Q: The target is a C-type cytochrome from Marinobacter: MRPHCSLKSVSCAILALLSISLSSGCTKTSSPSEEVIEYARSATPENPETAEVYQRSCMACHGSGTSDAPLTGDTNAWQPRMKKGMDTLLNNVVSGTGGMPPYGLCMDCNAAEFQALITFMATPAQI

The starting minibinder is: DEIVEEFLEAFLDDPLKRRGFKAMMEQGYKDELYESVKRALEKHLGDEELTPEEEEAFRERFAELAEELQ

Predicted structure:
Amino acid sequence: MRPHCSLKSVSCAILALLSISLSSGCTKTSSPSEEVIEYARSATPENPETAEVYQRSCMACHGSGTSDAPLTGDTNAWQPRMKKGMDTLLNNVVSGTGGMPPYGLCMDCNAAEFQALITFMATPAQI
Amino acid sequence: DEIVEEFLEAFLDDPLKRRGFKAMMEQGYKDELYESVKRALEKHLGDEELTPEEEEAFRERFAELAEELQ
Repeated sequence: MRPHCSLKSVSCAILALLSISLSSGCTKTSSPSEEVIEYARSATPENPETAEVYQRSCMACHGSGTSDAPLTGDTNAWQPRMKKGMDTLLNNVVSGTGGMPPYGLCMDCNAAEFQALITFMATPAQI
Repeated sequence: DEIVEEFLEAFLDDPLKRRGFKAMMEQGYKDELYESVKRALEKHLGDEELTPEEEEAFRERFAELAEELQ
């Protein structure tokens, strides 16, 4: 007994597979725009003390997206994180999470300084 | 030096800083930890570089604390 396999069935399967492979909406996470990427490369906090810490300890990753770090000013990346709550974000900073080192390598930071840094990075890009 | 010792004792009295210190040591960030705690001491002293005496005392005490907390 031979399984039914016609050229028409193969053609329909190929077209269906091609249609499925165009599923360009599978994820809700969007890549940051070129304007956000450019902003993140050079943005710094206005407060000089916060800017010093940011440039020393945070900017290398959060300015470039290295190690899947959410880019400074990228609201699409920061909004879900901010919804977890500041206390959760601070605990993740202290212990390290994913590619982020413990304490962000900033042992001179306190909780208020981490809050200022997170708030800065989560603020929408000024384009 | 007693200033360096007193700073490091007060610094590690903070439970969060002690937790972060141990985590950095355990995850292989010893060099980064050294520079970061040294920066904290410099800020405590008014944003001035350590004198040679202070830097030697800091280096010795840091090495002891790193060994204790491993």

Every binding outcome here is computed from the interface of a predicted structure, so neither structures nor outcomes are measured.

What happens with binder mutations L to A at position 16, K to H at position 17 and R to L at position 39?

A: Predicted binding is greatly reduced, and the binder has no reliable placement. In the starting design, our template, K17 lies against target Y103 and M107 and hydrogen-bonds to the backbone of M107 and C109. Histidine may be too short for that, though the other mutations could share the blame.

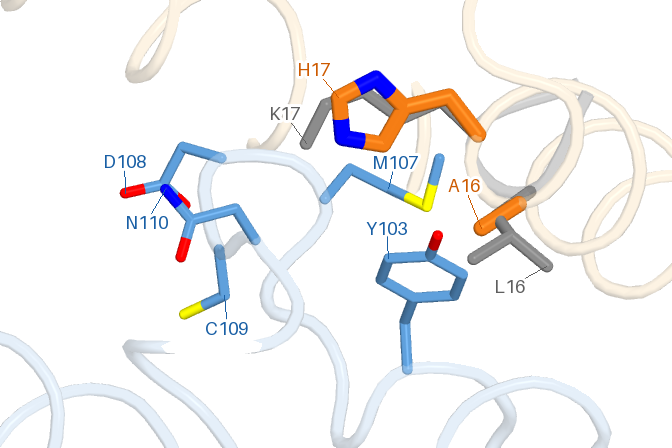
Binder K to H at position 17 and L to A at position 16, old side chains gray and new orange, with target Y103, M107 and C109 in blue. Dashes in these pictures mark polar contacts in a single prediction; a bond that most other predictions lack is treated as absent in the text.

Q: What about L to A at position 16, A to K at position 23 and D to Q at position 47?

A: Predicted binding is essentially unchanged, so the template stays. Binder K23 rests on target P102 as alanine does, position 16 remains peripheral, and loop position 47 makes no lasting contact. Binder S36 and K43 gain hydrogen bonds to target D108 while binder K17 and R19 lose theirs, perhaps an even trade.

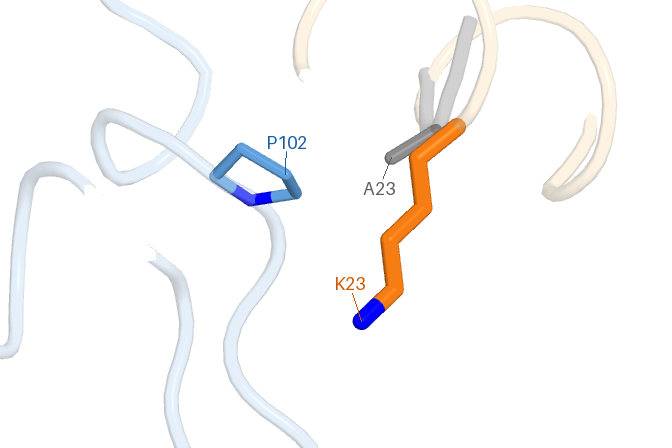
Binder A to K at position 23 beside target P102, with the old binder overlaid on the new pose.

Q: And E to F at position 32?

A: This reduces predicted binding. The template's E32, in helix 3, sits against target L105. Phenylalanine might seem a natural partner for leucine, but no dependable complex emerges, possibly because the rigid ring fits poorly there.

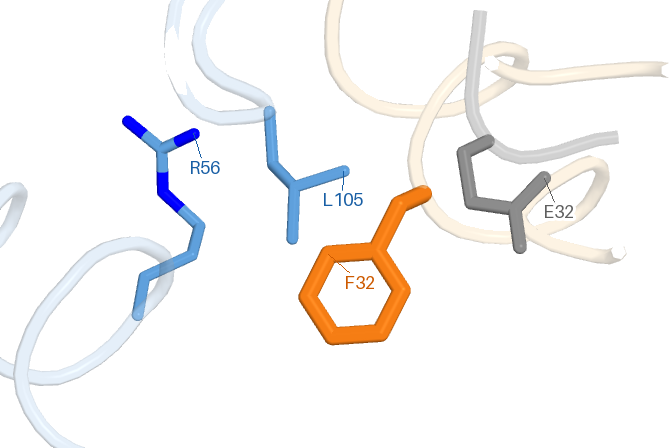
Binder E to F at position 32, with target R56 and L105.

Q: How does A to L at position 23 fare?

A: Predicted binding is reduced, and the binder's placement becomes uncertain. Binder A23, in helix 2, touches target P102. Lysine is tolerated here alongside other mutations, so leucine's branched, greasy side chain is a likelier problem than size alone.

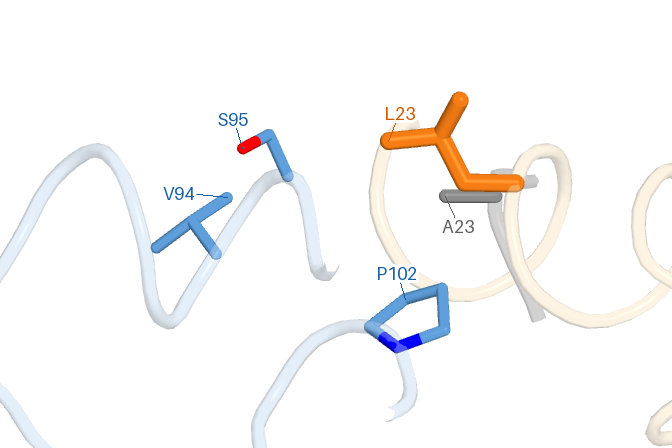
Binder A to L at position 23, with target V94, S95 and P102.

Q: What of L to Y at position 16, R to H at position 19 and R to P at position 39?

A: The variant has reduced predicted binding and no trustworthy pose. In the template, R19 hydrogen-bonds to target N91 and leans on V94, which histidine may not reach. Proline could also disrupt binder helix 3, but these effects cannot be separated.

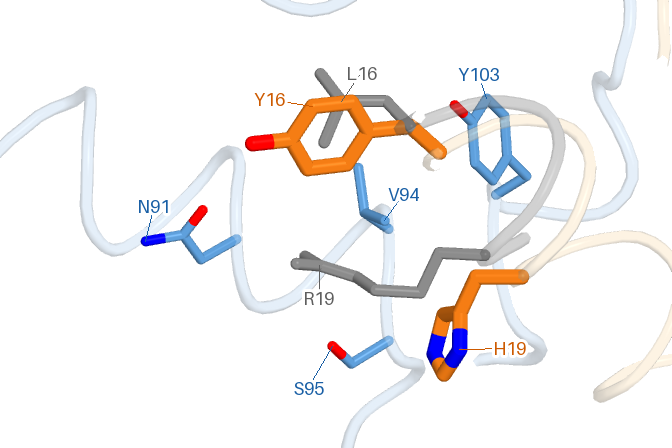
Binder R to H at position 19 and L to Y at position 16, with target N91, V94, S95 and Y103.

Q: What does G to W at position 20 do?

A: It sharply reduces predicted binding, leaving no convincing complex. Binder G20, in helix 2, grazes target V94, P102, Y103 and M107. Having no side chain probably lets the helix approach this target surface, where tryptophan would find no room.

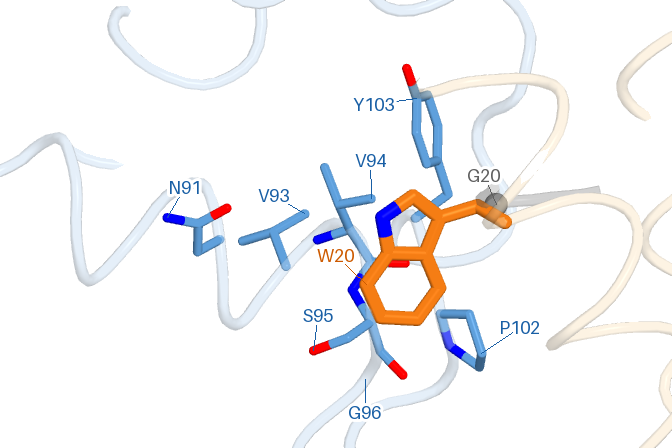
Binder G to W at position 20, overlaid on the template's pose, with target V94, P102 and Y103.

Q: And R to N at position 19, F to Y at position 21 and M to L at position 24?

A: Predicted binding is strongly reduced, with the binder's placement unresolved. The template's M24 nestles among target P102, L105 and M107, and its F21 brushes M107. Reshaping this hydrophobic cluster may be costly, as may losing binder R19's hydrogen bond to target N91.

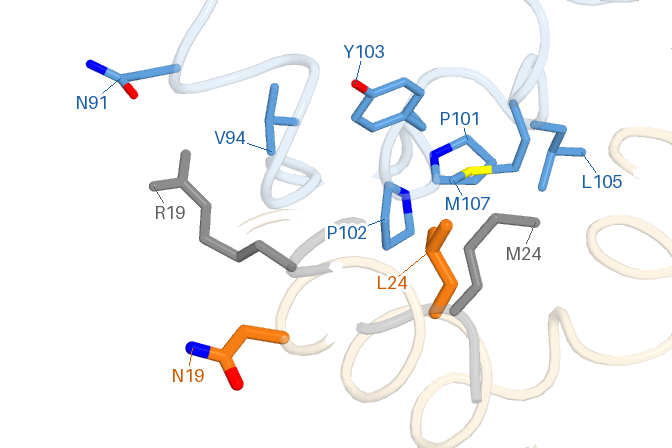
Binder M to L at position 24 and R to N at position 19, overlaid on the template's pose, with target N91, P102, L105 and M107.

Q: How about Q to S at position 27?

A: Reduced predicted binding is the result. Binder Q27, in helix 2, hydrogen-bonds to the target's S95 backbone and touches P102. Serine keeps no lasting contact, presumably because it is too short.

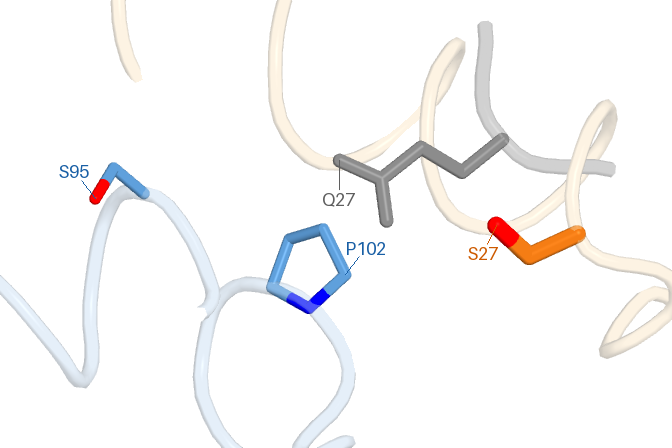
Binder Q to S at position 27, with target S95 and P102.

Q: And F to Y at position 58?

A: Predicted binding is improved, and this variant becomes the template. Neither ring, in binder helix 4, steadily touches the target, and binder K17 even loses its hydrogen bond to target M107. The contacts do not explain the gain.

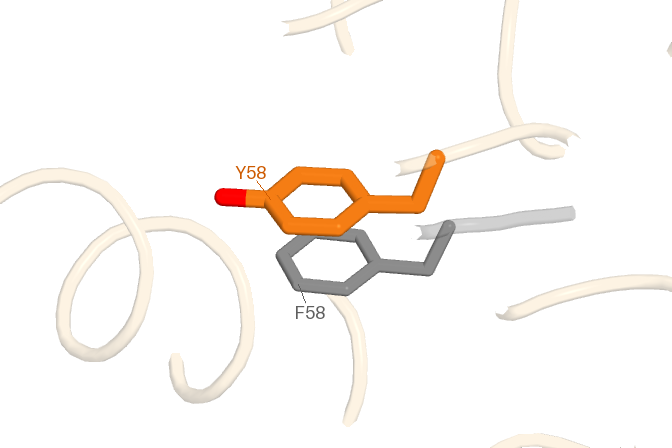
Binder F to Y at position 58, with no target residue near enough to draw.

Q: What about F to R at position 11, E to M at position 32 and L to M at position 33?

A: Together they greatly reduce predicted binding, and no reliable complex forms. The template's F11, in helix 1, and L33, in helix 3, both press against target M107, while its E32 meets target L105. A charged arginine probably suits that nonpolar patch poorly, though either new methionine could also contribute.

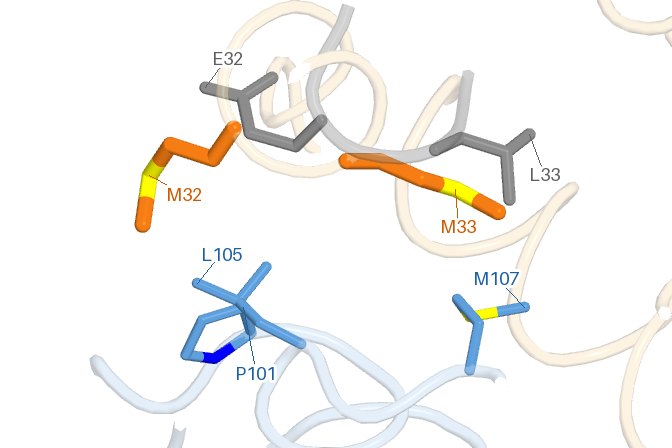
Binder L to M at position 33 and E to M at position 32, with target P101, L105 and M107.

Q: What comes of D to N at position 1, M to I at position 24 and Q to M at position 27?

A: Predicted binding is greatly improved, and all three enter the template. Binder N1 makes no steady contact, while I24 keeps methionine's target partners, P102, L105 and M107. Binder M27 trades glutamine's contacts for target P101, plausibly a good nonpolar match. Binder R19 also moves from target N91 and V94 to the S95 backbone, and binder S36 gains a hydrogen bond to the target's D108 backbone. This variant alone cannot assign the credit.

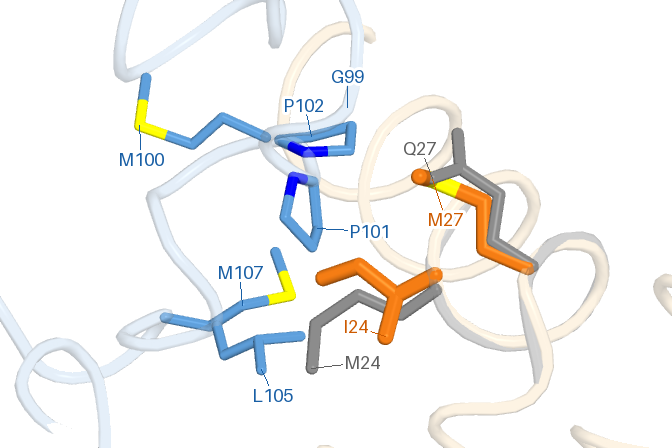
Binder M to I at position 24 and Q to M at position 27, with the old binder overlaid on the new pose, beside target P101, P102, L105 and M107.

Q: And M back to Q at position 27?

A: Predicted binding is sharply reduced, which shows that methionine matters in this template. Binder Q27 still touches target P101, so reach alone seems insufficient. Methionine's nonpolar side chain probably suits the proline ring better than a polar amide does.

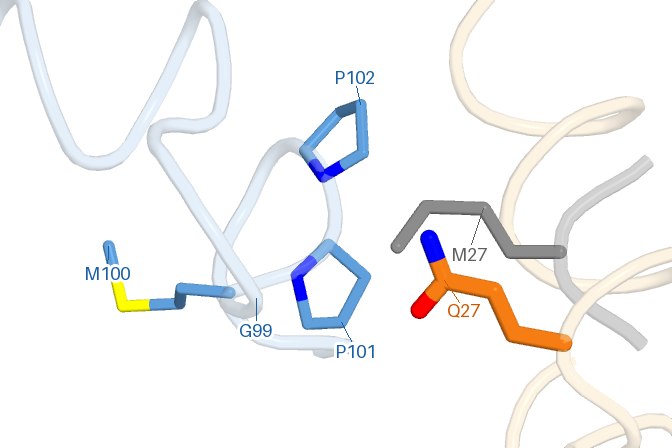
Binder M to Q at position 27, with target G99, M100, P101 and P102.

Q: How does M to S at position 27 fare?

A: It too greatly reduces predicted binding, this time leaving the pose in doubt. Serine is both short and polar, so it presumably cannot cover target P101 as binder M27 does.

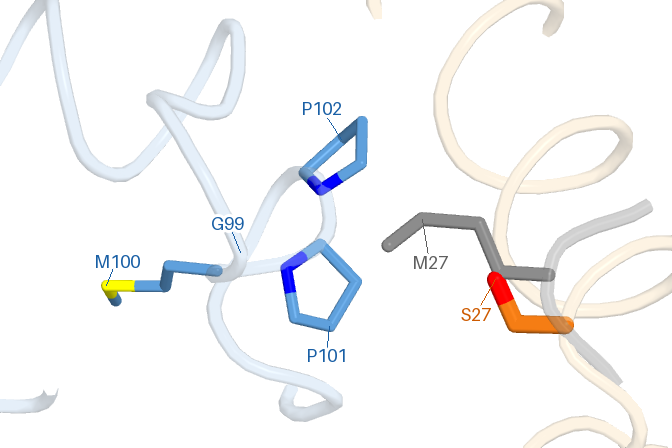
Binder M to S at position 27, with target G99, M100, P101 and P102.

Q: What does R to Y at position 39 do?

A: The variant shows reduced predicted binding. Binder R39, in helix 3, touches target D108 and R56, despite sharing R56's positive charge. Tyrosine removes that potential repulsion but keeps only the R56 contact. Although packing around target Y103 and M107 increases, binder S36 loses its hydrogen bonds to target D108, and binder R19 its bond to target S95. Those losses may outweigh the gains.

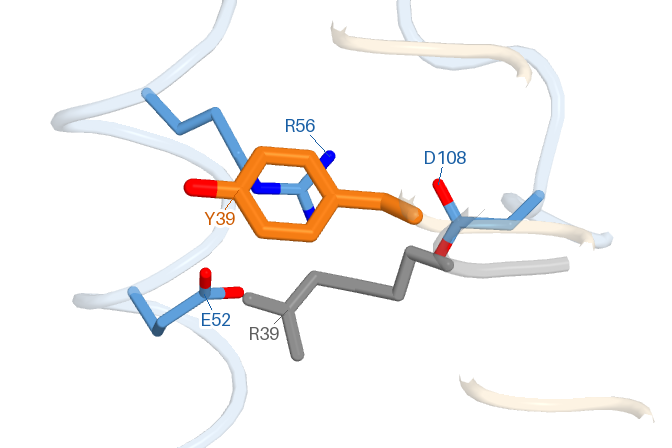
Binder R to Y at position 39, with target E52, R56 and D108.

Q: What of E to R at position 2, K to R at position 22 and A to E at position 23?

A: They improve predicted binding, and the template takes all three. Binder positions 2 and 22 have no lasting target contact before or after, and E23 rests on target P102 just as alanine does. The contacts offer no clear reason, and no single mutation can be credited.

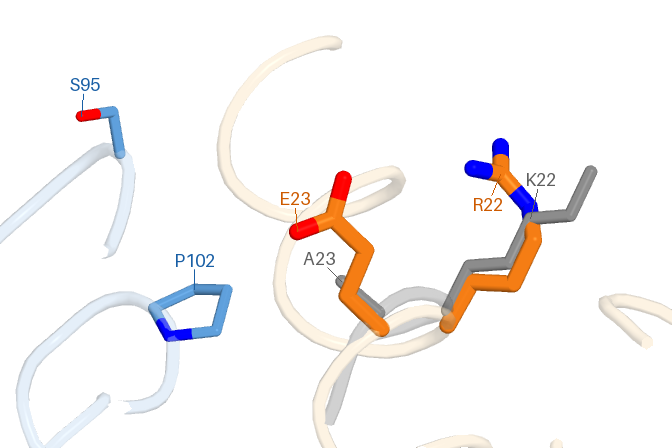
Binder A to E at position 23 and K to R at position 22, with target S95 and P102.

Q: And L to A at position 16, D to Q at position 47 and L to A at position 65?

A: Predicted binding is reduced, so the template stands. Binder position 16 still only grazes target Y103, positions 47 and 65 make no lasting contact, and binder R39 even gains a salt bridge to target E52. The interface does not explain the loss, though trimming L65 might loosen the packing of binder helix 4.

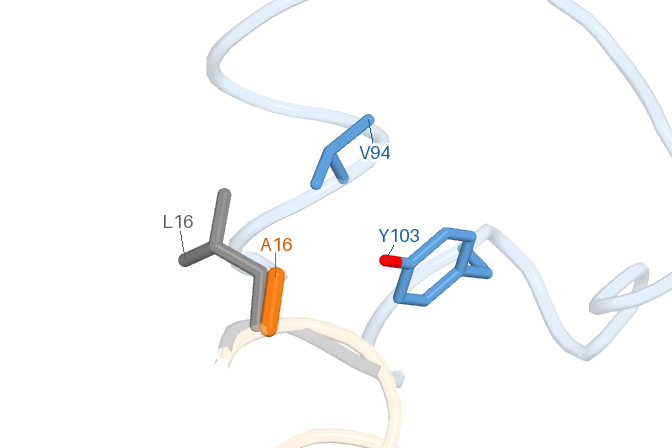
Binder L to A at position 16, with target V94 and Y103.

Q: Which design is best overall?

A: It is the current template, with a confidently modelled interface and greatly improved predicted binding over the start. Its new residues are N1, R2, R22, E23, I24, M27 and Y58: NRIVEEFLEAFLDDPLKRRGFREIMEMGYKDELYESVKRALEKHLGDEELTPEEEEAYRERFAELAEELQ

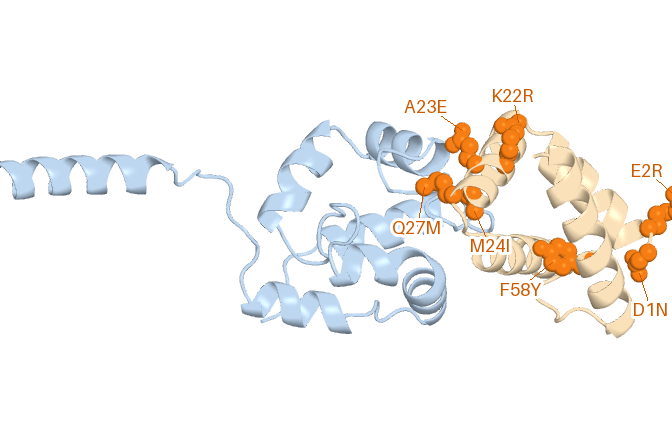
The final complex, target pale blue and binder pale orange, with side chains that differ from the start as orange spheres.

Q: What does this target want from a binder?

A: The predictions favor nonpolar cover for the target loop bearing P101, P102, L105 and M107. The clearest preference is methionine at binder position 27, over glutamine or serine. Binder I24, F11, Y29 and L33 extend that cover, joined by K17 and E32. Beside it, binder S36 hydrogen-bonds to the loop's backbone and D108, binder R39 lies against D108, and binder K43 forms a salt bridge with target E113.

They also favor keeping glycine at binder position 20, while position 23 accepts alanine or a flexible charged residue. They disfavor tryptophan at 20, leucine at 23, phenylalanine at 32 and tyrosine at 39, so added hydrophobic bulk around the central patch appears best avoided.